User: The target is putative defensin-like protein 187, from Brassicaceae.

Target sequence: MKNSSIMFVLIVVFLISSSENQKMVGEAKQCKTGWACFGEDACKEKCMAKYKGVGTVTYFPFPPETIIIYCECLYDC

Starting nanobody, numbered sequentially along the chain: QVQLVESGGGSAQPGGSLRLSCAVSGSNFYVVALGWFRQAPGKQRELVARIFEPGGTINYADSVKGRFTISRDNGWNTVYLQSNSLKPEDSAVYYCNVNVINHEKKKLLTYWGQGTQVTVSS

Predicted structure:
């Protein structure tokens, strides 16, 4: 994708997220990784920079002291 | 699986020091908390110290503040407890505790070491 590399990446990332439970024949495999983070912006930024993937956050209660913000990074592997 | 190997326990005199180590091995997990608990005979297991991610926030039990220091290496493969100014009431089995999120299951899991005895003579 020439002048629309950013837009293409966003579209591909969205499609991968929408079909994460579906195995697409002839496409790259979908992998998951993750880490604790400070928020959604940090999650998306690191996932794109390291893996060119889609970052989403999940909140895990860790009682009694804290809530862990977990970045799930989906990417082609 | 996450595997935990504790070391550094043993005997000390009052006022002495011990350094506990816990090596964490395995893959496919993100470590979100590392810490130490202890249990003396006839007592409930209690938190000693714990480090959380992100940010590295540390919690200590009041009974060890100023005497014990928890730390970890940059790779989160090893957690340490530097135990100074030891007292007889610090005698207990010390357990390494690790909390992880499994990448595939997206689930918070808890692992315990087998325990290492710390004995401070009275």
């Amino acid at each position: 994708m020439k002048n629309s590399s950013i837009m293409f990446v966003l579209i591909v990332v969205f499609l991968i997220s929408s079909s994460e439970n579906q195995k697409m024949v002839g496409e790259a495999k979908q992998c998951k990784t993750g880490w604790a983070c400070f928020g959604e912006d940090a999650c998306k930024e690191k996932c794109m920079a390291k893996y060119k993937g889609v970052g989403t956050v999940t909140y895990f209660p860790f009682p009694p002291e804290t809530i862990i913000i977990y970045c799930e990074c989906l990417y082609d592997c | 699986q996450v595997q935990l190997v504790e070391s550094g326990g043993g005997s000390a005199q009052p006022g002495g020091s011990l350094r506990l180590s816990c090596a964490v091995s395995g893959s496919n997990f993100y470590v979100v908390a590392l810490g130490w608990f202890r249990q003396a005979p006839g007592k409930q297991r209690e938190l000693v110290a714990r480090i959380f991610e992100p940010g590295g926030t540390i919690n200590y039990a009041d009974s060890v503040k100023g005497r014990f220091t928890i730390s970890r290496d940059n790779g989160w493969n090893t957690v340490y407890l530097q135990s100074n100014s030891l007292k007889p009431e610090d005698s207990a089995v010390y357990y390494c505790n690790v909390n992880v999120i499994n990448h595939e299951k997206k689930k918070l899991l808890t692992y315990w070491g087998q325990g290492t005895q710390v004995t401070v003579s009275s």

Model: The structures here are computed rather than measured, so every effect on binding is a prediction.

User: What happens if the nanobody takes Y30R and V32W?

Model: In CDR1, Tyr30 lies against target Gly34, Trp35 and Ala36, while Val32 meets target Ile68. Predicted affinity falls sharply from the start, with no reliable pose. Tryptophan may crowd Ile68, or arginine may suit the largely nonpolar patch poorly.

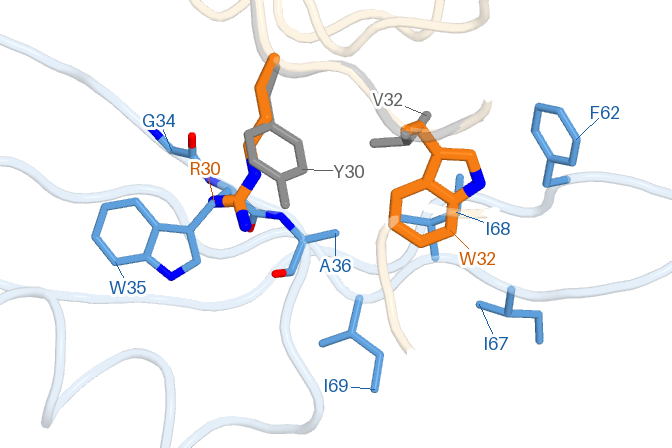
Y30R and V32W overlaid on the starting pose near target Trp35 and Ile68, with old side chains gray, new ones orange and target residues blue. In every panel, a dashed line is a polar contact in that particular model; a bond that most other predictions lack is treated as absent in the text.

User: And Y30M with K107E?

Model: Tyr30 covers the same patch, and Lys107 in CDR3 grazes target Phe60. Predicted affinity holds roughly level, so the start remains the incumbent. Met30 touches target Trp35, Ala36 and Tyr70, suggesting that a flexible hydrophobic chain can substitute for the ring. Glu107 stays peripheral, which may explain why reversing the charge is tolerated.

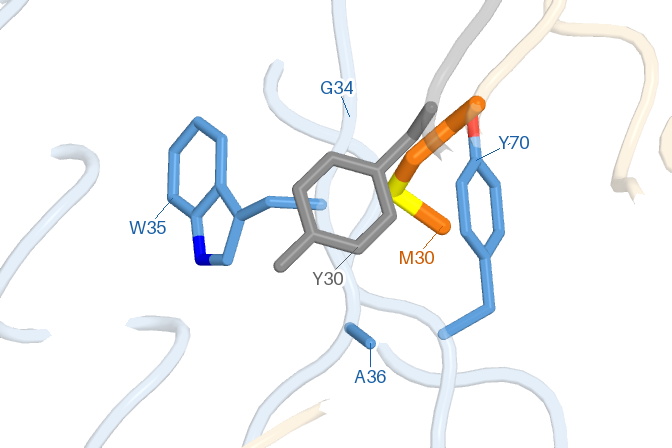
Y30M beside target Trp35, Ala36 and Tyr70.

User: How about H103R and K107V?

Model: His103 in CDR3 rests on target Thr33 and Gly34 and hydrogen-bonds to Tyr70; Lys107 only brushes target Phe60. The pair is predicted to boost binding, and this variant becomes the incumbent. Arg103 lies against Thr33 and hydrogen-bonds to it and to the Gly34 backbone. Its reach and multiple donors plausibly suit that strand, although Val107, still marginal, could contribute.

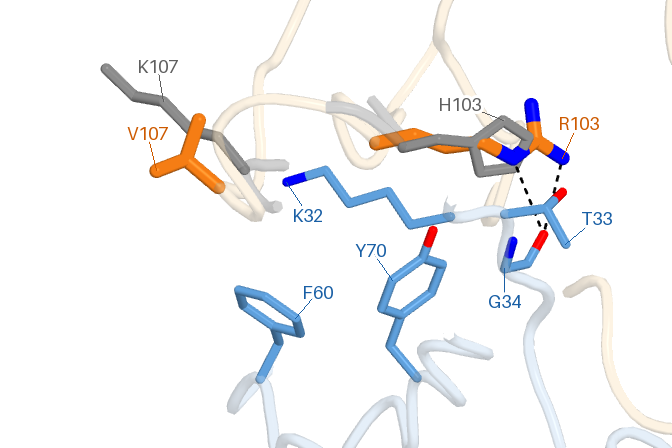
H103R and K107V with target Thr33, Gly34 and Phe60.

User: What do P54R and L108A do?

Model: Pro54 in CDR2 sits on target Ala36, Cys37 and Phe38, and Leu108 in CDR3 on target Phe60 and Phe62. The variant is far less likely to bind, by the model, and finds no dependable pose. Placing charge on one hydrophobic patch and trimming cover from another could each be costly.

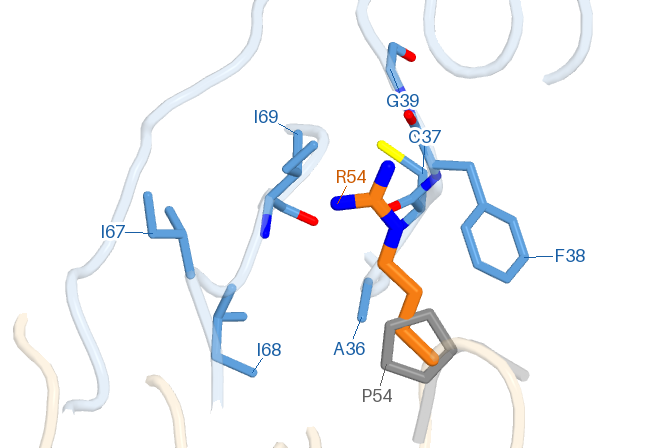
P54R overlaid on the incumbent's pose near target Ala36, Cys37 and Phe38.

User: Suppose the replacements are V32R and E104D.

Model: Val32 contacts target Ile68, and the backbone of Glu104 hydrogen-bonds to target Lys32. Predicted affinity falls steeply, leaving the pose uncertain. Aspartate could in principle keep a backbone bond, so I suspect the long, charged arginine beside Ile68.

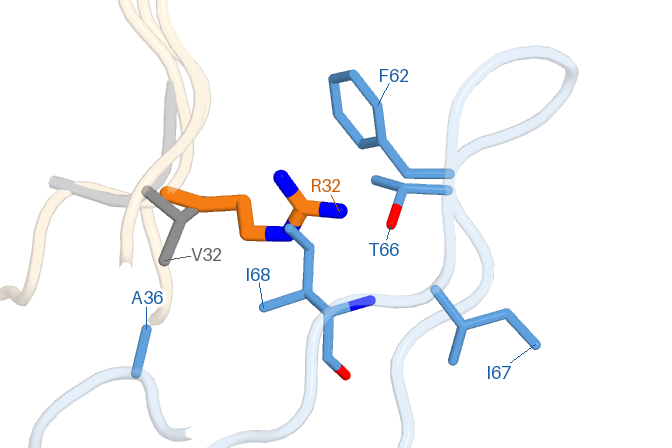
V32R overlaid on the incumbent's pose near target Ile68.

User: What about F52L with I101G?

Model: Phe52 in CDR2 touches target Phe62, Glu65 and Thr66, while Ile101 in CDR3 leans on target Phe60 and Tyr70. This variant is predicted to bind much worse, without a convincing pose. Both replacements probably remove hydrophobic contact, and glycine may also loosen the loop.

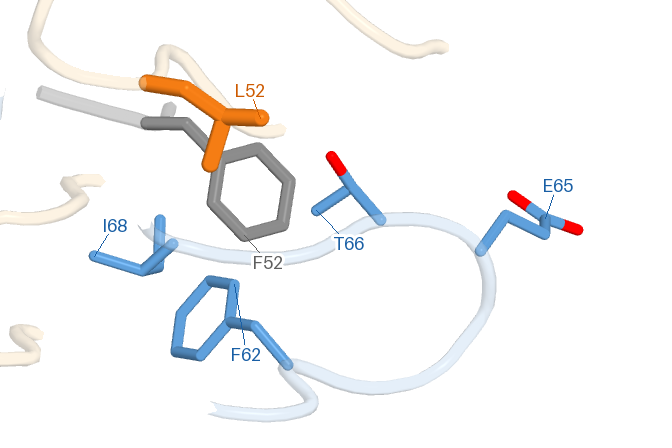
F52L beside target Phe62, Glu65 and Thr66.

User: And R50Y plus E104T?

Model: Arg50 in CDR2 lies against target Phe62 and forms a salt bridge with Glu65; Glu104 has its backbone bond to target Lys32. The replacements are predicted to diminish binding greatly, and no clear pose emerges. Tyrosine cannot supply a positive charge beside that ring and acid, though threonine might also disturb CDR3.

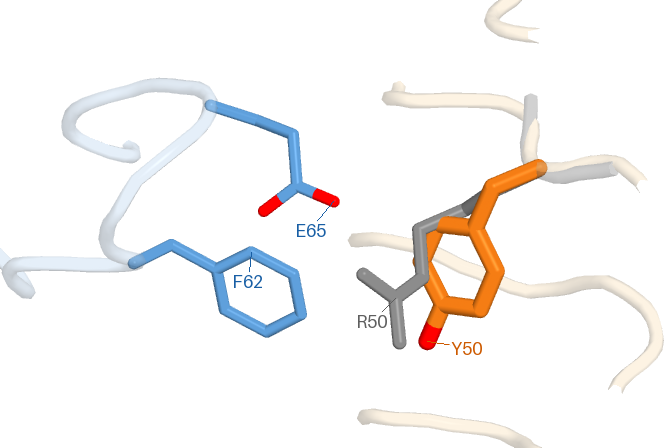
R50Y overlaid on the incumbent's pose near target Phe62 and Glu65.

User: How do Y30F and V32A fare?

Model: Tyr30 now touches target Trp35, Ala36 and Tyr70, and Val32 meets target Ile68. Predicted binding is essentially unchanged, so the incumbent stays. Phe30 and Ala32 keep those contacts, while Arg103 gains a hydrogen bond to target Tyr70 and Leu108 reaches Ile68. The hydroxyl at 30 seems dispensable, and a smaller residue fits at 32.

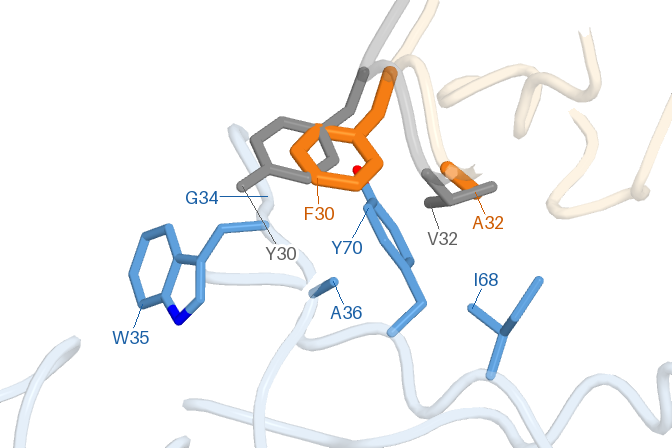
Y30F and V32A with target Trp35, Ala36, Ile68 and Tyr70.

User: What comes of R50E and I101L?

Model: Arg50 engages target Phe62 and Glu65, and Ile101 contacts target Phe60 and Tyr70. By the model, the variant is much less likely to bind, and its placement is unresolved. Glu50 could repel Glu65, while leucine's different branching may fit the rings poorly.

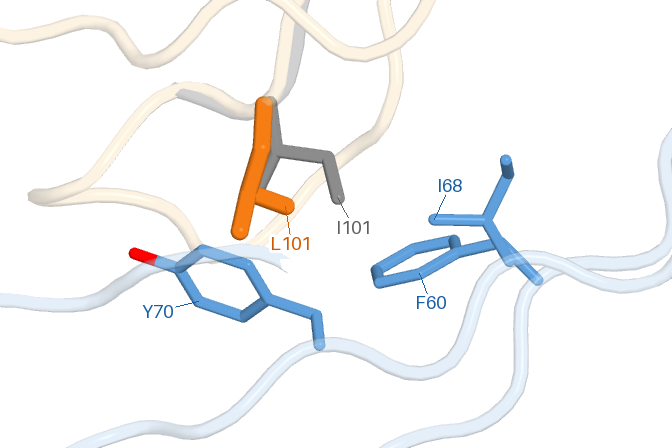
I101L overlaid on the incumbent's pose near target Phe60 and Tyr70.

User: And Y30G with E104V?

Model: Tyr30 covers target Trp35, Ala36 and Tyr70, and Glu104 bonds through its backbone to target Lys32. The variant is predicted to bind worse. Gly30 only skims Tyr70, and Val104 makes no lasting contact. Lys106 stops packing against target Glu72, as does Leu108 against Phe60, though Arg103 gains a hydrogen bond to Tyr70. The thinner interface probably explains the decline.

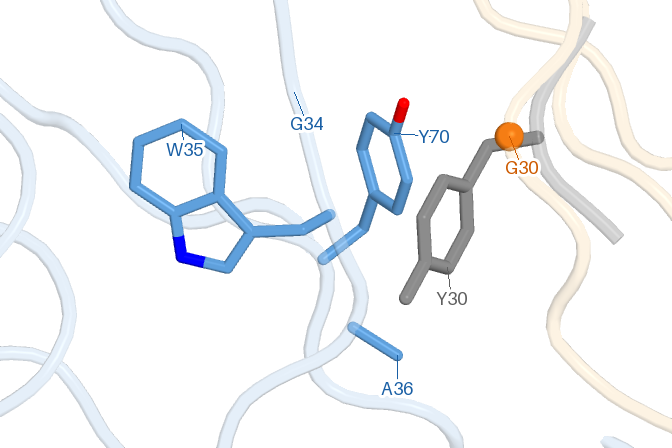
Y30G beside target Trp35, Ala36 and Tyr70.

User: What if the variant carries R50P and R103W?

Model: Arg50 meets target Phe62 and Glu65, while Arg103 hydrogen-bonds to target Thr33 and Gly34. Predicted affinity drops a long way, with no trustworthy pose. Proline removes a charge and may distort its strand, and tryptophan cannot readily reproduce arginine's hydrogen bonds.

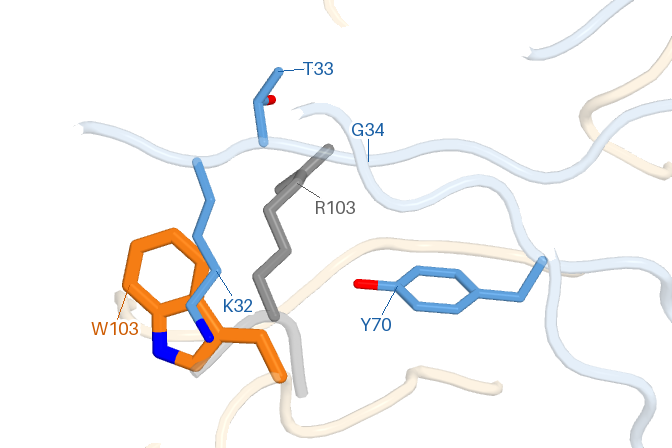
R103W beside target Thr33 and Gly34.

User: How about V32L and E53L?

Model: Val32 rests on target Ile68, and Glu53 in CDR2 just brushes target Ala36. The pair is predicted to diminish binding severely, and the model cannot settle on a pose. Even leucine may be too large at 32, consistent with alanine being tolerated, but Leu53 could share the blame.

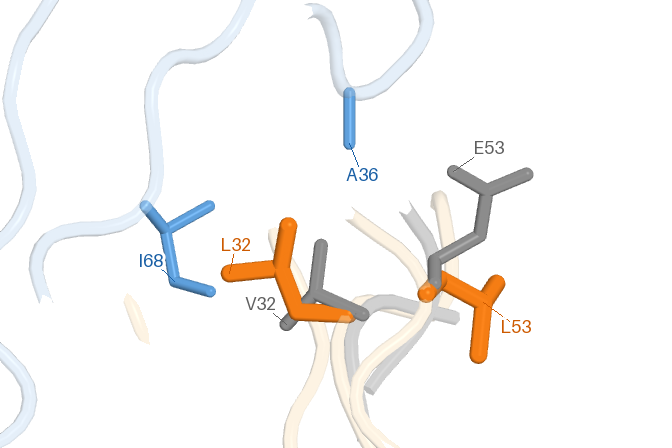
V32L and E53L overlaid on the incumbent's pose near target Ile68 and Ala36.

User: And Y30T together with V32R?

Model: Tyr30 contacts target Trp35, Ala36 and Tyr70, with Val32 against target Ile68. This variant is predicted to bind far worse and lacks a credible pose. Arg32 again accompanies a collapse, now with a different partner, which strengthens the suspicion of crowding. Threonine also offers less hydrophobic surface.

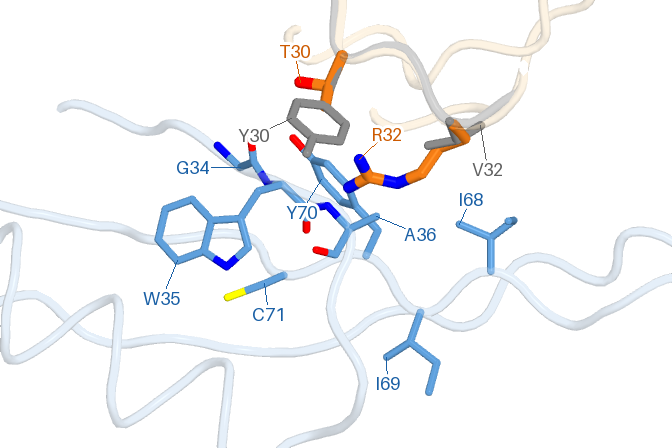
Y30T and V32R overlaid on the incumbent's pose near target Trp35 and Ile68.

User: What happens with P54L and V107S?

Model: Pro54 lies on target Ala36, Cys37 and Phe38, and Val107 grazes target Phe60. Predicted affinity rises, making this variant the incumbent. Leu54 keeps those partners and Ser107 remains marginal. Tyr30 gains a hydrogen bond to the target's Ala36 backbone, and Phe52 reaches target Ile68. Leucine may fill the patch better or let CDR2 settle, though its effect is not isolated.

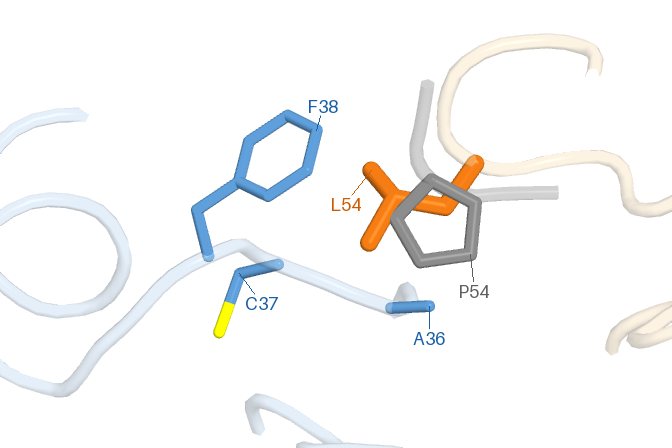
P54L against target Ala36, Cys37 and Phe38.

User: And E53N with L108F?

Model: Glu53 now has no persistent target contact, while Leu108 touches target Phe60 and Phe62. The variant is more likely to bind, by the model, and takes over as incumbent. Asn53 stays clear of the target, and Phe108 meets both rings, plausibly with better aromatic packing. Yet Tyr30 loses its Ala36 hydrogen bond and Tyr70 contact, and Phe52 leaves target Glu65, so contacts alone do not explain the gain.

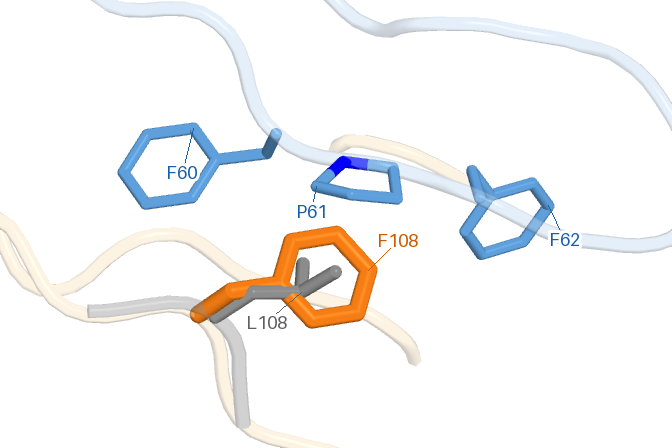
L108F against target Phe60 and Phe62.

User: What do I101E and E104W do?

Model: Ile101 sits against target Phe60 and Tyr70, and Glu104 keeps its backbone bond to target Lys32. Predicted affinity falls drastically, with no firm pose. Burying a carboxylate against aromatic rings is probably costly, and tryptophan might displace the loop.

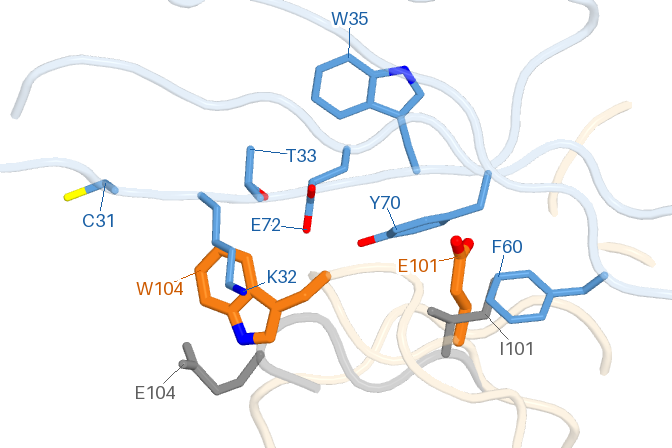
I101E and E104W overlaid on the incumbent's pose near target Phe60, Tyr70 and Lys32.

User: How about L54Y and R103V?

Model: Leu54 covers target Ala36, Cys37 and Phe38, while Arg103 hydrogen-bonds to target Thr33 and Gly34. The variant is predicted to bind considerably worse, and its pose is unreliable. Valine has no side-chain donors, and tyrosine may be too bulky where proline and leucine fit.

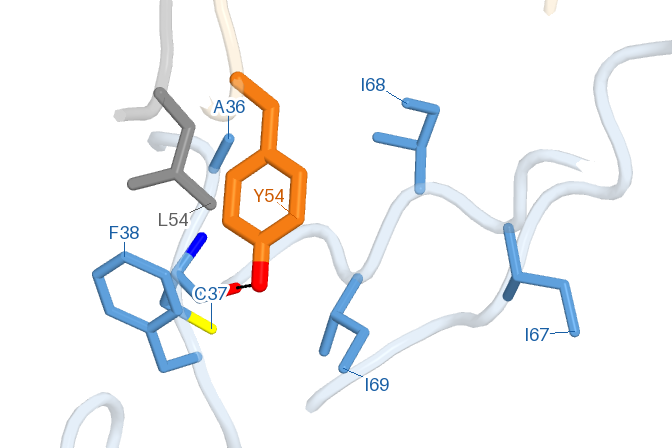
L54Y beside target Ala36, Cys37 and Phe38.

User: And R50V with I101V?

Model: Arg50 now rests on target Phe62 without its salt bridge, and Ile101 touches target Phe60 and Tyr70. Predicted affinity plunges, and no well-defined pose remains. Both valines shorten side chains that reach aromatic rings, so lost packing is a plausible cause.

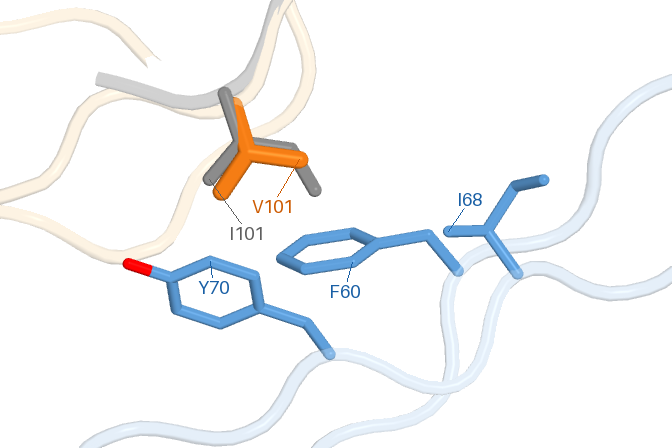
I101V overlaid on the incumbent's pose near target Phe60 and Tyr70.

User: Which design is best overall, and what does this target want?

Model: The best carries E53N, P54L, H103R, K107S and L108F. It is predicted to bind far better than the start, with a confidently modelled interface.

Its sequence: QVQLVESGGGSAQPGGSLRLSCAVSGSNFYVVALGWFRQAPGKQRELVARIFNLGGTINYADSVKGRFTISRDNGWNTVYLQSNSLKPEDSAVYYCNVNVINREKKSFLTYWGQGTQVTVSS

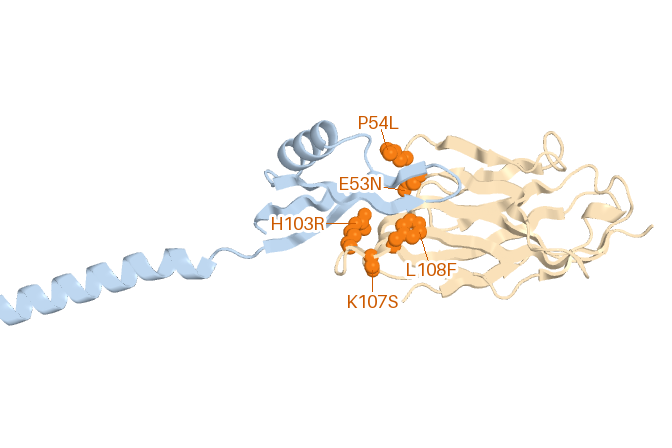
The final complex, with the target pale blue, the nanobody pale orange and side chains that differ from the start as orange spheres.

The predictions favor close packing on the target's aromatic residues: nanobody Phe108 on Phe60 and Phe62, Ile101 on Phe60 and Tyr70, and Arg50, Phe52 and Asn99 on Phe62. Nanobody position 30 suits an aromatic residue or methionine against target Trp35 and Ala36. Position 32 suits something small and nonpolar beside target Ile68, and 54 suits leucine over target Ala36, Cys37 and Phe38.

Among polar contacts, they favor nanobody Arg103 bonding to target Thr33 and Gly34, Glu104 bonding through its backbone to target Lys32, and Lys106 forming a salt bridge with target Glu72. Nanobody position 107 tolerates varied chemistry.

They argue against anything larger than valine at 32, arginine or tyrosine at 54, alanine at 108, hydrophobic replacements at 103, and replacing Arg50, Ile101 or Glu104. Because every variant pairs two replacements, each preference remains an inference.